# Exploring a minibinder for a DUF4890 protein

The target is a DUF4890 domain-containing protein from Chitinophagaceae.

Target sequence: MKKLILLFVLFSIGTTTNAQDFKAMQRSQEKTIKTAYKKKKVTEVEYEKLMREQEVIKQTIEKYEADKNLDPHEKNVIQDKLDRAERRLKRYKTNSERY

Starting minibinder: DNKRRFNVRIEYDKKTKTATVYIRSDDGSFEDDFEVDDIDVDDLFDVVLDVDDYLYEKLGINANVLYVIVRDTDGNIIETLDLSEQ

Predicted complex (target, then binder):
């Protein structure tokens, strides 16, 4: 009855996140931004700021992956930038001016 | 009203890597400044994002129109961002 959940320590995934995982997260966020723009949930000015922010995130990931291993500080920087962009998208979509 | 323009002037000192931000609303109802340290010239867009966050934090609005002029300490224009014309 034991040894059934041996490697569920896999939930340490956050500690094993690599550059490719961050690239996938960035691409997914970019797709969400483009969808929000197509659905007119964000203005053109807001879209431009969000997309330029995405470019900064991409360049940060590429800069840090130069040695193929992201250290914990580099991972935190990338995650913070992704979180910042996500919060910005959410507040642009809930802009009270539209209501 | 909620589309009020905020004129932002950034003075960048490449020797100290410091950006000084000056914010004025077109209607004169808001005026402020602050500094951002450890900024490379290639990352000056992060300062624009800092302004975006700051205005939301201070005023509770999304700045839909933002005009930015970036100058070095000699007065040379490094970059102009006019997001109001998009």
């Amino acid at each position: 009855m034991k040894k059934l959940i041996l490697l569920f320590v896999l939930f340490s995934i956050g500690t094993t996140t690599n550059a490719q995982d961050f690239k996938a997260m960035q691409r997914s966020q970019e797709k969400t931004i483009k969808t929000a723009y197509k659905k007119k949930k964000v203005t053109e000015v807001e879209y431009e700021k969000l997309m330029r922010e995405q470019e900064v995130i991409k360049q940060t990931i590429e800069k840090y992956e130069a040695d193929k291993n992201l250290d914990p500080h580099e991972k935190n920087v990338i995650q913070d930038k992704l979180d910042r962009a996500e919060r910005r998208l959410k507040r642009y979509k809930t802009n009270s001016e539209r209501y | 009203d909620n589309k009020r323009r905020f004129n932002v002037r950034i003075e960048y000192d490449k020797k100290t890597k410091t950006a000084t931000v000056y914010i004025r609303s077109d209607d004169g109802s808001f005026e402020d400044d602050f500094e951002v340290d450890d900024i490379d010239v290639d990352d000056l867009f992060d300062v624009v994002l800092d302004v975006d966050d700051y205005l939301y934090e201070k005023l509770g609005i999304n700045a839909n129109v933002l005009y930015v002029i970036v100058r070095d300490t000699d007065g040379n224009i490094i970059e102009t961002l006019d997001l109001s014309e998009q």

All structures and outcomes here come from a predictive model, and real binding may differ.

## K3M and F45L

Problem: What happens with methionine at binder loop position 3 and leucine at helix position 45?

Solution: The mutant is expected to be a weaker binder, so the parent sequence stays. Met3 loses the salt bridge that Lys3 makes with target Glu97. Phe45 rests against target Arg52, Glu53 and Val56, whereas Leu45 reaches only Arg52. Binder Glu79 also loses its salt bridge to that arginine. Either replacement could be responsible.

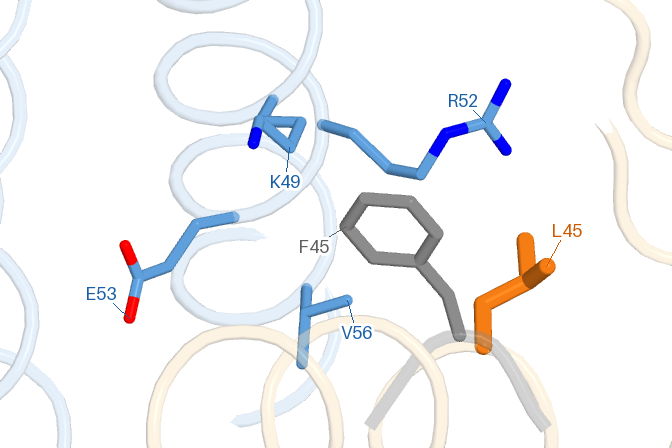
F45L beside target Lys49, Arg52, Glu53 and Val56, with the old side chain gray, the new one orange and target residues blue. In every panel, a dashed line is a polar contact in that particular model; a bond that most other predictions lack is treated as absent in the text.

## L49I

Problem: Can isoleucine stand in for Leu49 in the binder's helix?

Solution: Predicted binding is weaker, and leucine stays. Both residues touch target Glu53 and Arg88, but a backbone hydrogen bond to target Arg84 gives way to simple packing. Isoleucine branches close to the backbone, which may suit this helical site less well.

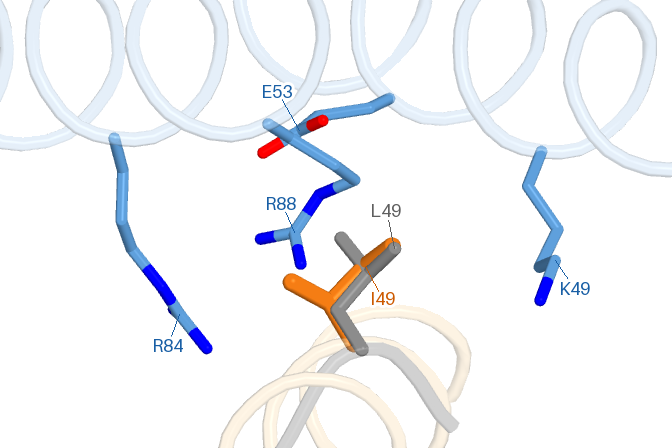
L49I with target Lys49, Glu53, Arg84 and Arg88.

## F45W

Problem: How does a larger ring fare at binder position 45?

Solution: It brings a predicted loss and is dropped. Trp45 keeps contact with target Arg52 and Val56 but not Glu53, so the extra bulk buys no wider coverage.

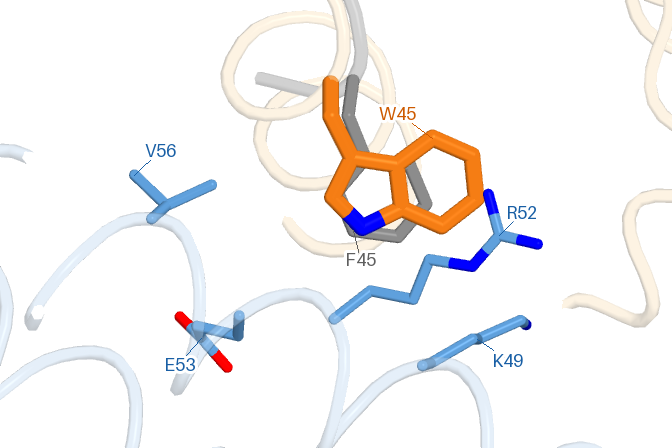
F45W with target Lys49, Arg52, Glu53 and Val56.

## L83I

Problem: Does side-chain branching matter at binder loop position 83?

Solution: Predicted binding is about the same, and the parent sequence stands. Ile83 meets target Val45 as leucine does and adds Glu48, to no evident benefit.

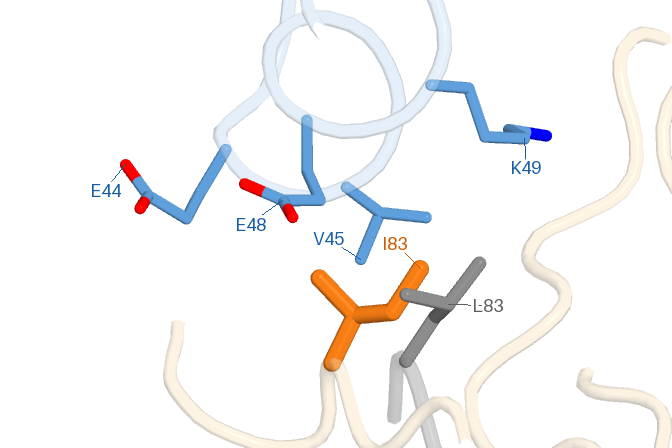
L83I with target Glu44, Val45, Glu48 and Lys49.

## L49I and N62Y

Problem: What if L49I is paired with tyrosine at binder loop position 62?

Solution: The mutant is predicted to bind far more weakly and is discarded. The model finds no reliable placement for it. In the parent sequence, Asn62 hydrogen-bonds to target Arg91, including its backbone, and touches target Tyr92. Since L49I alone costs less, the bulky tyrosine probably adds to the damage.

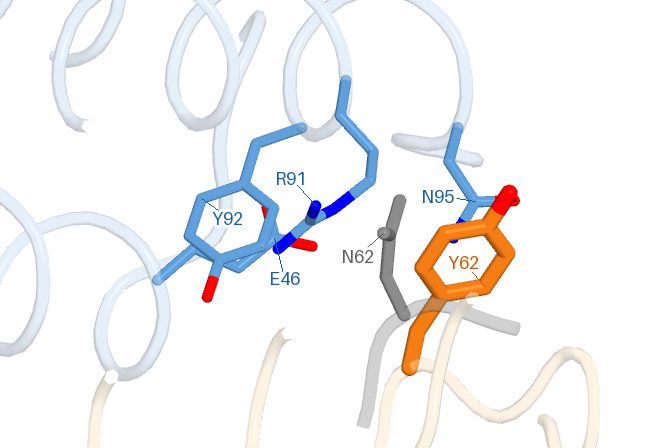
N62Y with target Glu46, Arg91, Tyr92 and Asn95.

## F45Y

Problem: What does adding a hydroxyl to binder Phe45 do?

Solution: Predicted binding barely changes, and phenylalanine stays. Tyr45 touches only target Arg52, and the binder shifts. Binder Asp40 gains a salt bridge to target Lys63, and binder Asp46 gains contacts with target Val56 and Arg84. These may offset losses at binder Leu49, Asp52 and Asp53.

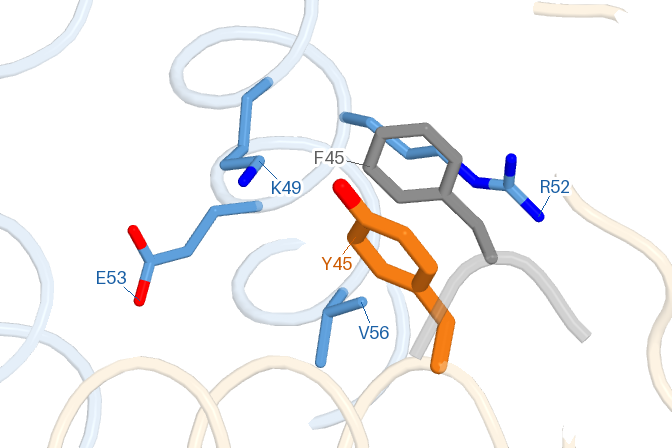
F45Y with target Lys49, Arg52, Glu53 and Val56.

## K3N and Y56Q

Problem: How do amides perform at binder loop position 3 and helix position 56?

Solution: The result is a large predicted loss, and neither is kept. Asn3 lets go of target Glu97, while Gln56 replaces a ring lying against target Arg91 with a hydrogen bond. The binder moves, breaking the salt bridges from its Asp52 to target Arg88 and Arg91. This mutant alone cannot separate the replacements' effects.

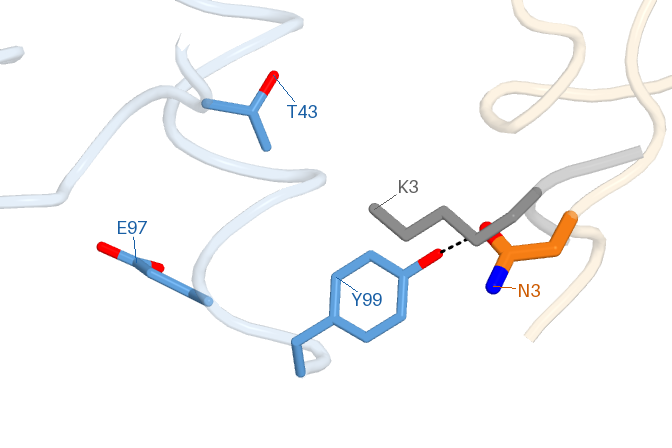
K3N with target Thr43, Glu97 and Tyr99.

## D50P

Problem: Can the binder's helix take proline at position 50?

Solution: Predicted binding is far weaker, so Asp50 remains. The mutant has no dependable docked structure. Proline removes the charge that pairs with target Arg84 and lacks the backbone hydrogen a helix needs, and both may matter.

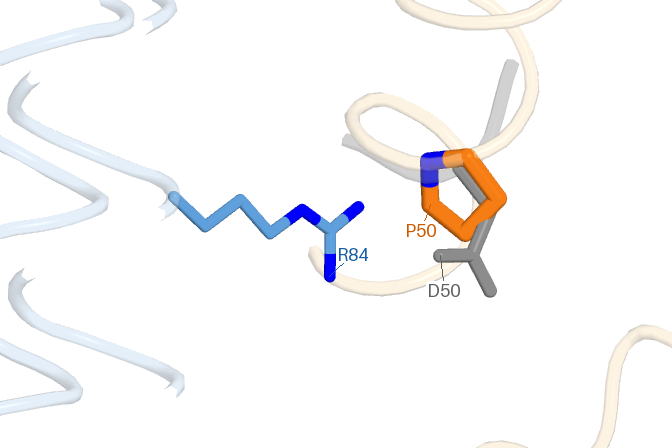
D50P with target Arg84.

## L49P

Problem: What about proline at binder position 49?

Solution: This mutant is expected to be a much weaker binder and is set aside. Its position on the target becomes uncertain. Proline probably distorts the helix where Leu49 meets target Glu53, Arg84 and Arg88.

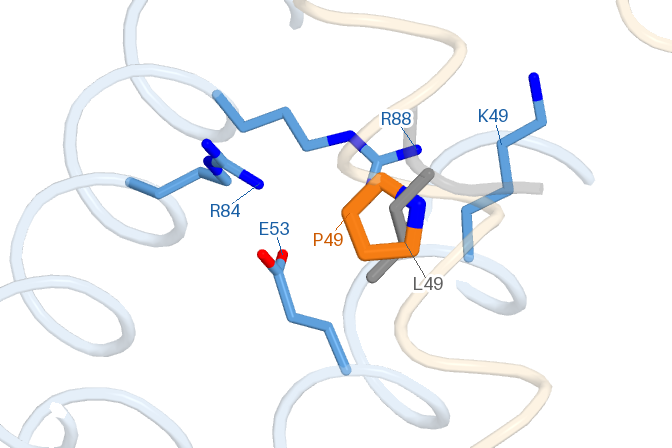
L49P with target Lys49, Glu53, Arg84 and Arg88.

## F45L and D46P

Problem: What follows from leucine and proline at binder helix positions 45 and 46?

Solution: A large predicted loss leaves the parent sequence in place. Leu45 again reaches only target Arg52. Pro46 touches target Arg84 but cannot reproduce Asp46's salt bridge to target Lys81. The binder shifts, losing hydrogen bonds from its Asn62 and Ala63 and the salt bridge from its Glu79. Neither replacement is isolated here.

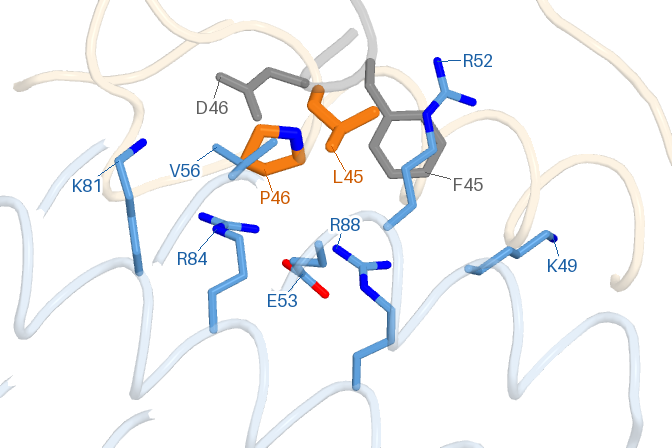
F45L and D46P with target Lys49, Arg52, Glu53, Val56, Lys81, Arg84 and Arg88.

## D46E

Problem: How does a longer acid behave at binder position 46?

Solution: The mutant is predicted to bind more weakly and is not retained. Glu46 keeps the salt bridge to target Lys81 and adds another to Arg84. However, binder Asn62 loses a hydrogen bond to target Arg91, and binder Glu79 parts from target Arg52. Those distant losses may outweigh the local gain.

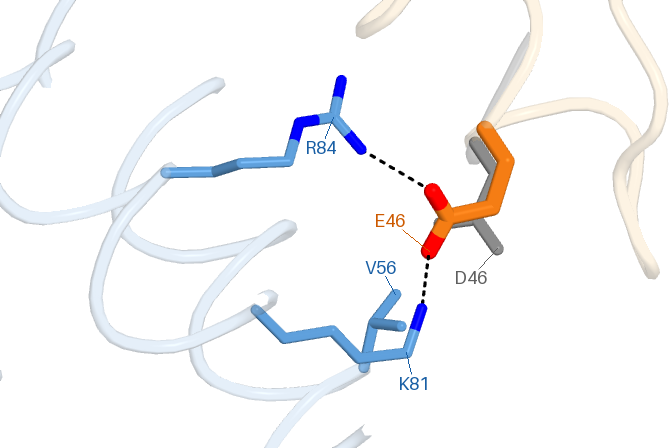
D46E with target Val56, Lys81 and Arg84.

## F45I and L83K

Problem: What happens with isoleucine at binder position 45 and lysine at 83?

Solution: Predicted binding is weaker, and both are dropped. Ile45 touches target Arg52 and Val56 but misses Glu53. Lys83 lies against target Val45 and Glu48 without forming a salt bridge. The cost cannot be assigned to either alone.

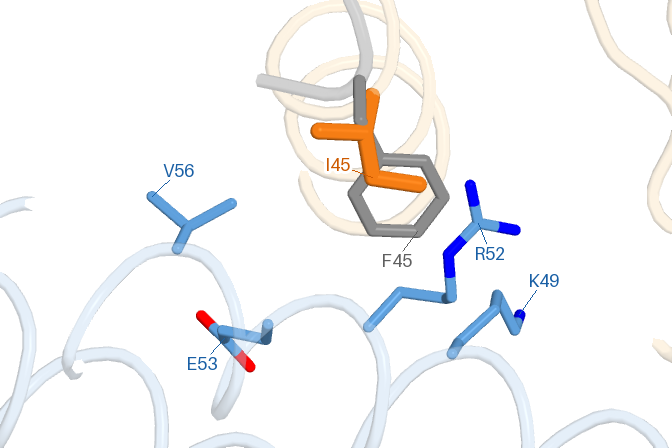
F45I with target Lys49, Arg52, Glu53 and Val56.

## N2Y and Q86K

Problem: Do replacements near the binder's two ends matter?

Solution: Expected binding is essentially unchanged, as is the parent sequence. Asn2 only grazes target Glu97, and Gln86 touches target Glu48. Neither new residue holds a lasting contact, suggesting that these loop positions contribute little.

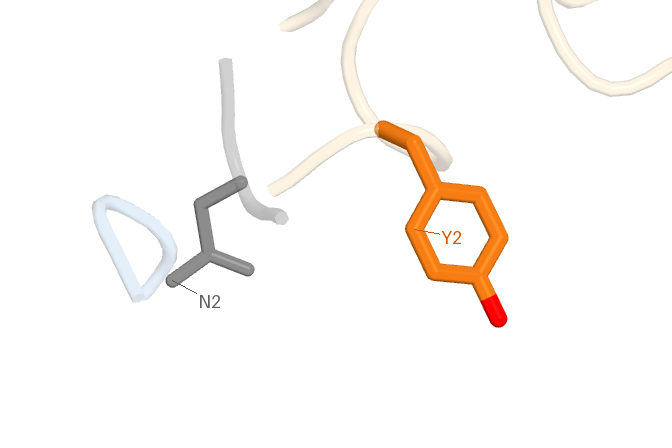
N2Y, with the old binder overlaid on the new pose and no target residue near enough to draw.

## D50Y and D53L

Problem: Can tyrosine and leucine replace the acids at binder helix positions 50 and 53?

Solution: The predicted loss is large, and the aspartates stay. No convincing complex emerges. In the parent sequence both pair with target Arg84, and Asp53 also pairs with Arg88 and Arg91. Removing them together probably leaves this positive patch short of complementary charge.

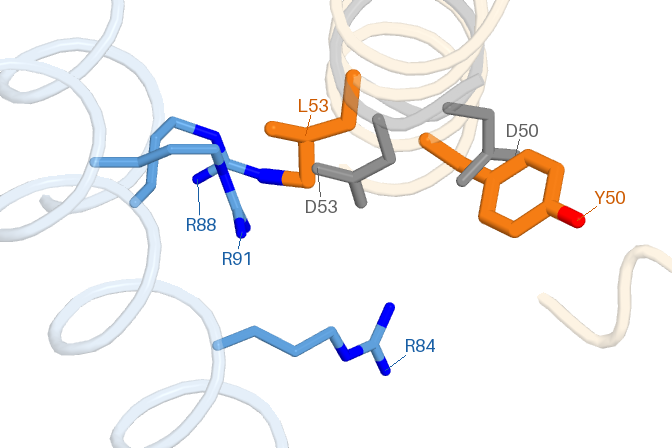
D53L and D50Y with target Arg84, Arg88 and Arg91.

## K3N

Problem: What does K3N do by itself?

Solution: Predicted binding holds about level, and the parent sequence is kept. The salt bridge to target Glu97 disappears, so it seems dispensable. This points to Y56Q, alone or in combination, as the source of the earlier loss with K3N and Y56Q.

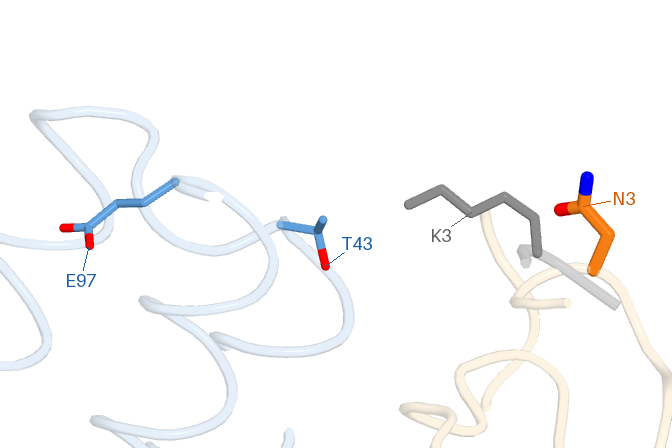
K3N with target Thr43 and Glu97.

## D52E

Problem: What does lengthening the acid at binder helix position 52 do?

Solution: The mutant is expected to be a much stronger binder and becomes the parent sequence. Asp52 forms salt bridges with target Lys49, Arg88 and Arg91, plus a hydrogen bond to Tyr92. Glu52 keeps the Lys49 and Arg88 bridges and also packs against that lysine.

The binder settles differently. Its Asp46 gains a salt bridge and backbone hydrogen bond to target Arg84, and its Leu49 meets target Lys49 while losing the hydrogen bond to Arg84. Binder Asp53 gives up its bridges to target Arg84 and Arg88. The extra reach may seat the helix better, though this exchange of contacts does not fully explain the gain's size.

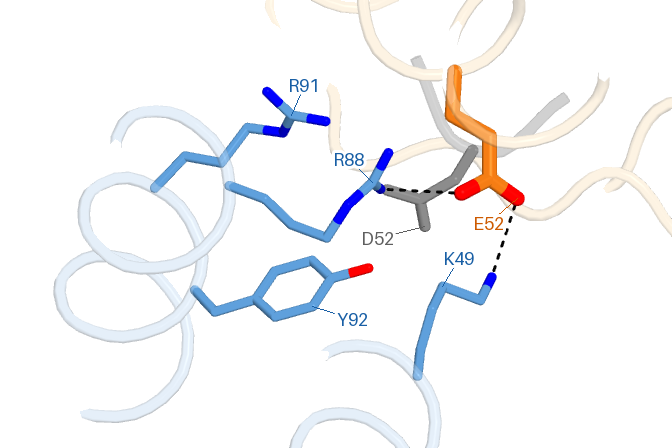
D52E with target Lys49, Arg88, Arg91 and Tyr92.

## Y56F and N62D

Problem: What if binder Tyr56 loses its hydroxyl and Asn62 becomes an acid?

Solution: The pair brings a predicted gain, and both join D52E in the parent sequence. Phe56 keeps a ring against target Arg91. Asp62 trades asparagine's hydrogen bonds to that arginine for a salt bridge, and hydrogen-bonds to target Asn95. It may take over from binder Asp53, which releases Arg91. The charge pairing is a plausible explanation, but the credit belongs to the replacements jointly.

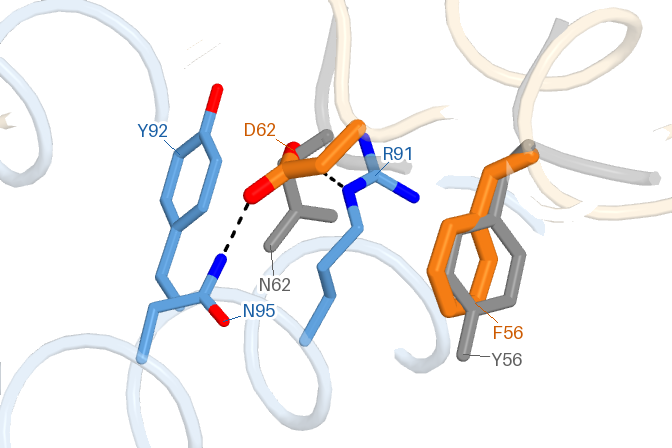
N62D and Y56F with target Arg91, Tyr92 and Asn95, the old binder overlaid on the new pose.

## V36S and L81F

Problem: What comes of replacing Val36 and Leu81 in the binder's strands?

Solution: The mutant is predicted to bind far more weakly, and neither replacement is carried forward. Neither original residue has a persistent target contact, nor does Ser36, and Phe81 only brushes target Arg52. Yet the binder shifts: its Lys3 stops packing against target Glu46 and Tyr92, and its Phe45 leaves target Val56. Disturbed packing within the binder could be the cause.

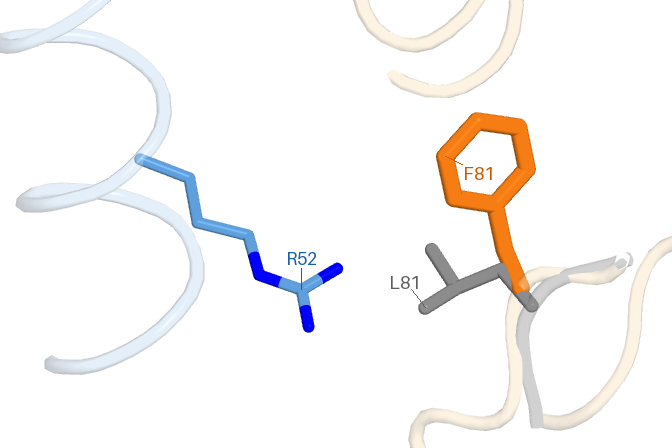
L81F with target Arg52, the old binder overlaid on the new pose.

## The final design

The best design carries D52E, Y56F and N62D. It is predicted to bind far more tightly than the starting minibinder, with a confidently modelled interface.

Final sequence: DNKRRFNVRIEYDKKTKTATVYIRSDDGSFEDDFEVDDIDVDDLFDVVLDVEDYLFEKLGIDANVLYVIVRDTDGNIIETLDLSEQ

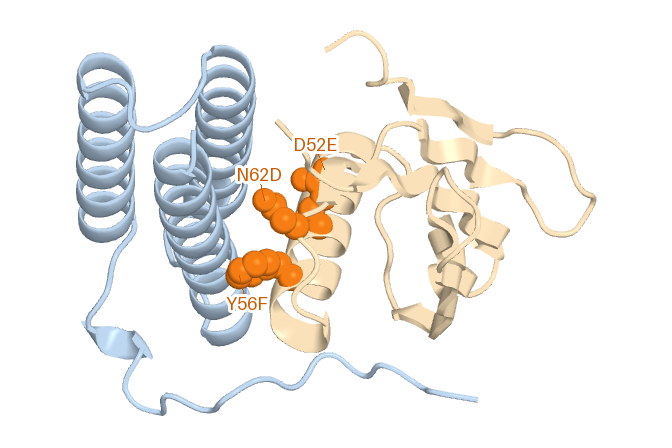
The final complex, with the target pale blue, the binder pale orange and side chains that differ from the start as orange spheres.

## What this target wants

The predictions favor an acidic binder helix facing the target's lysines and arginines. Binder Asp46 pairs with target Lys81 and Arg84, Asp50 with Arg84, Glu52 with Lys49 and Arg88, and Asp53 with Arg87. Length matters as well as charge: glutamate is preferred at binder position 52, aspartate at 46.

Among these acids, the model favors leucine at binder position 49, and phenylalanine or tyrosine at 45, against target Arg52. Target Arg91 is best served here by a ring at binder position 56 together with a loop aspartate at 62.

The predictions argue against prolines in the binder's helix, removing its Asp50 and Asp53 together, and combining V36S with L81F in its strands. Replacements near the binder's ends offer no predicted gain, and an added contact is worth judging only alongside what changes elsewhere.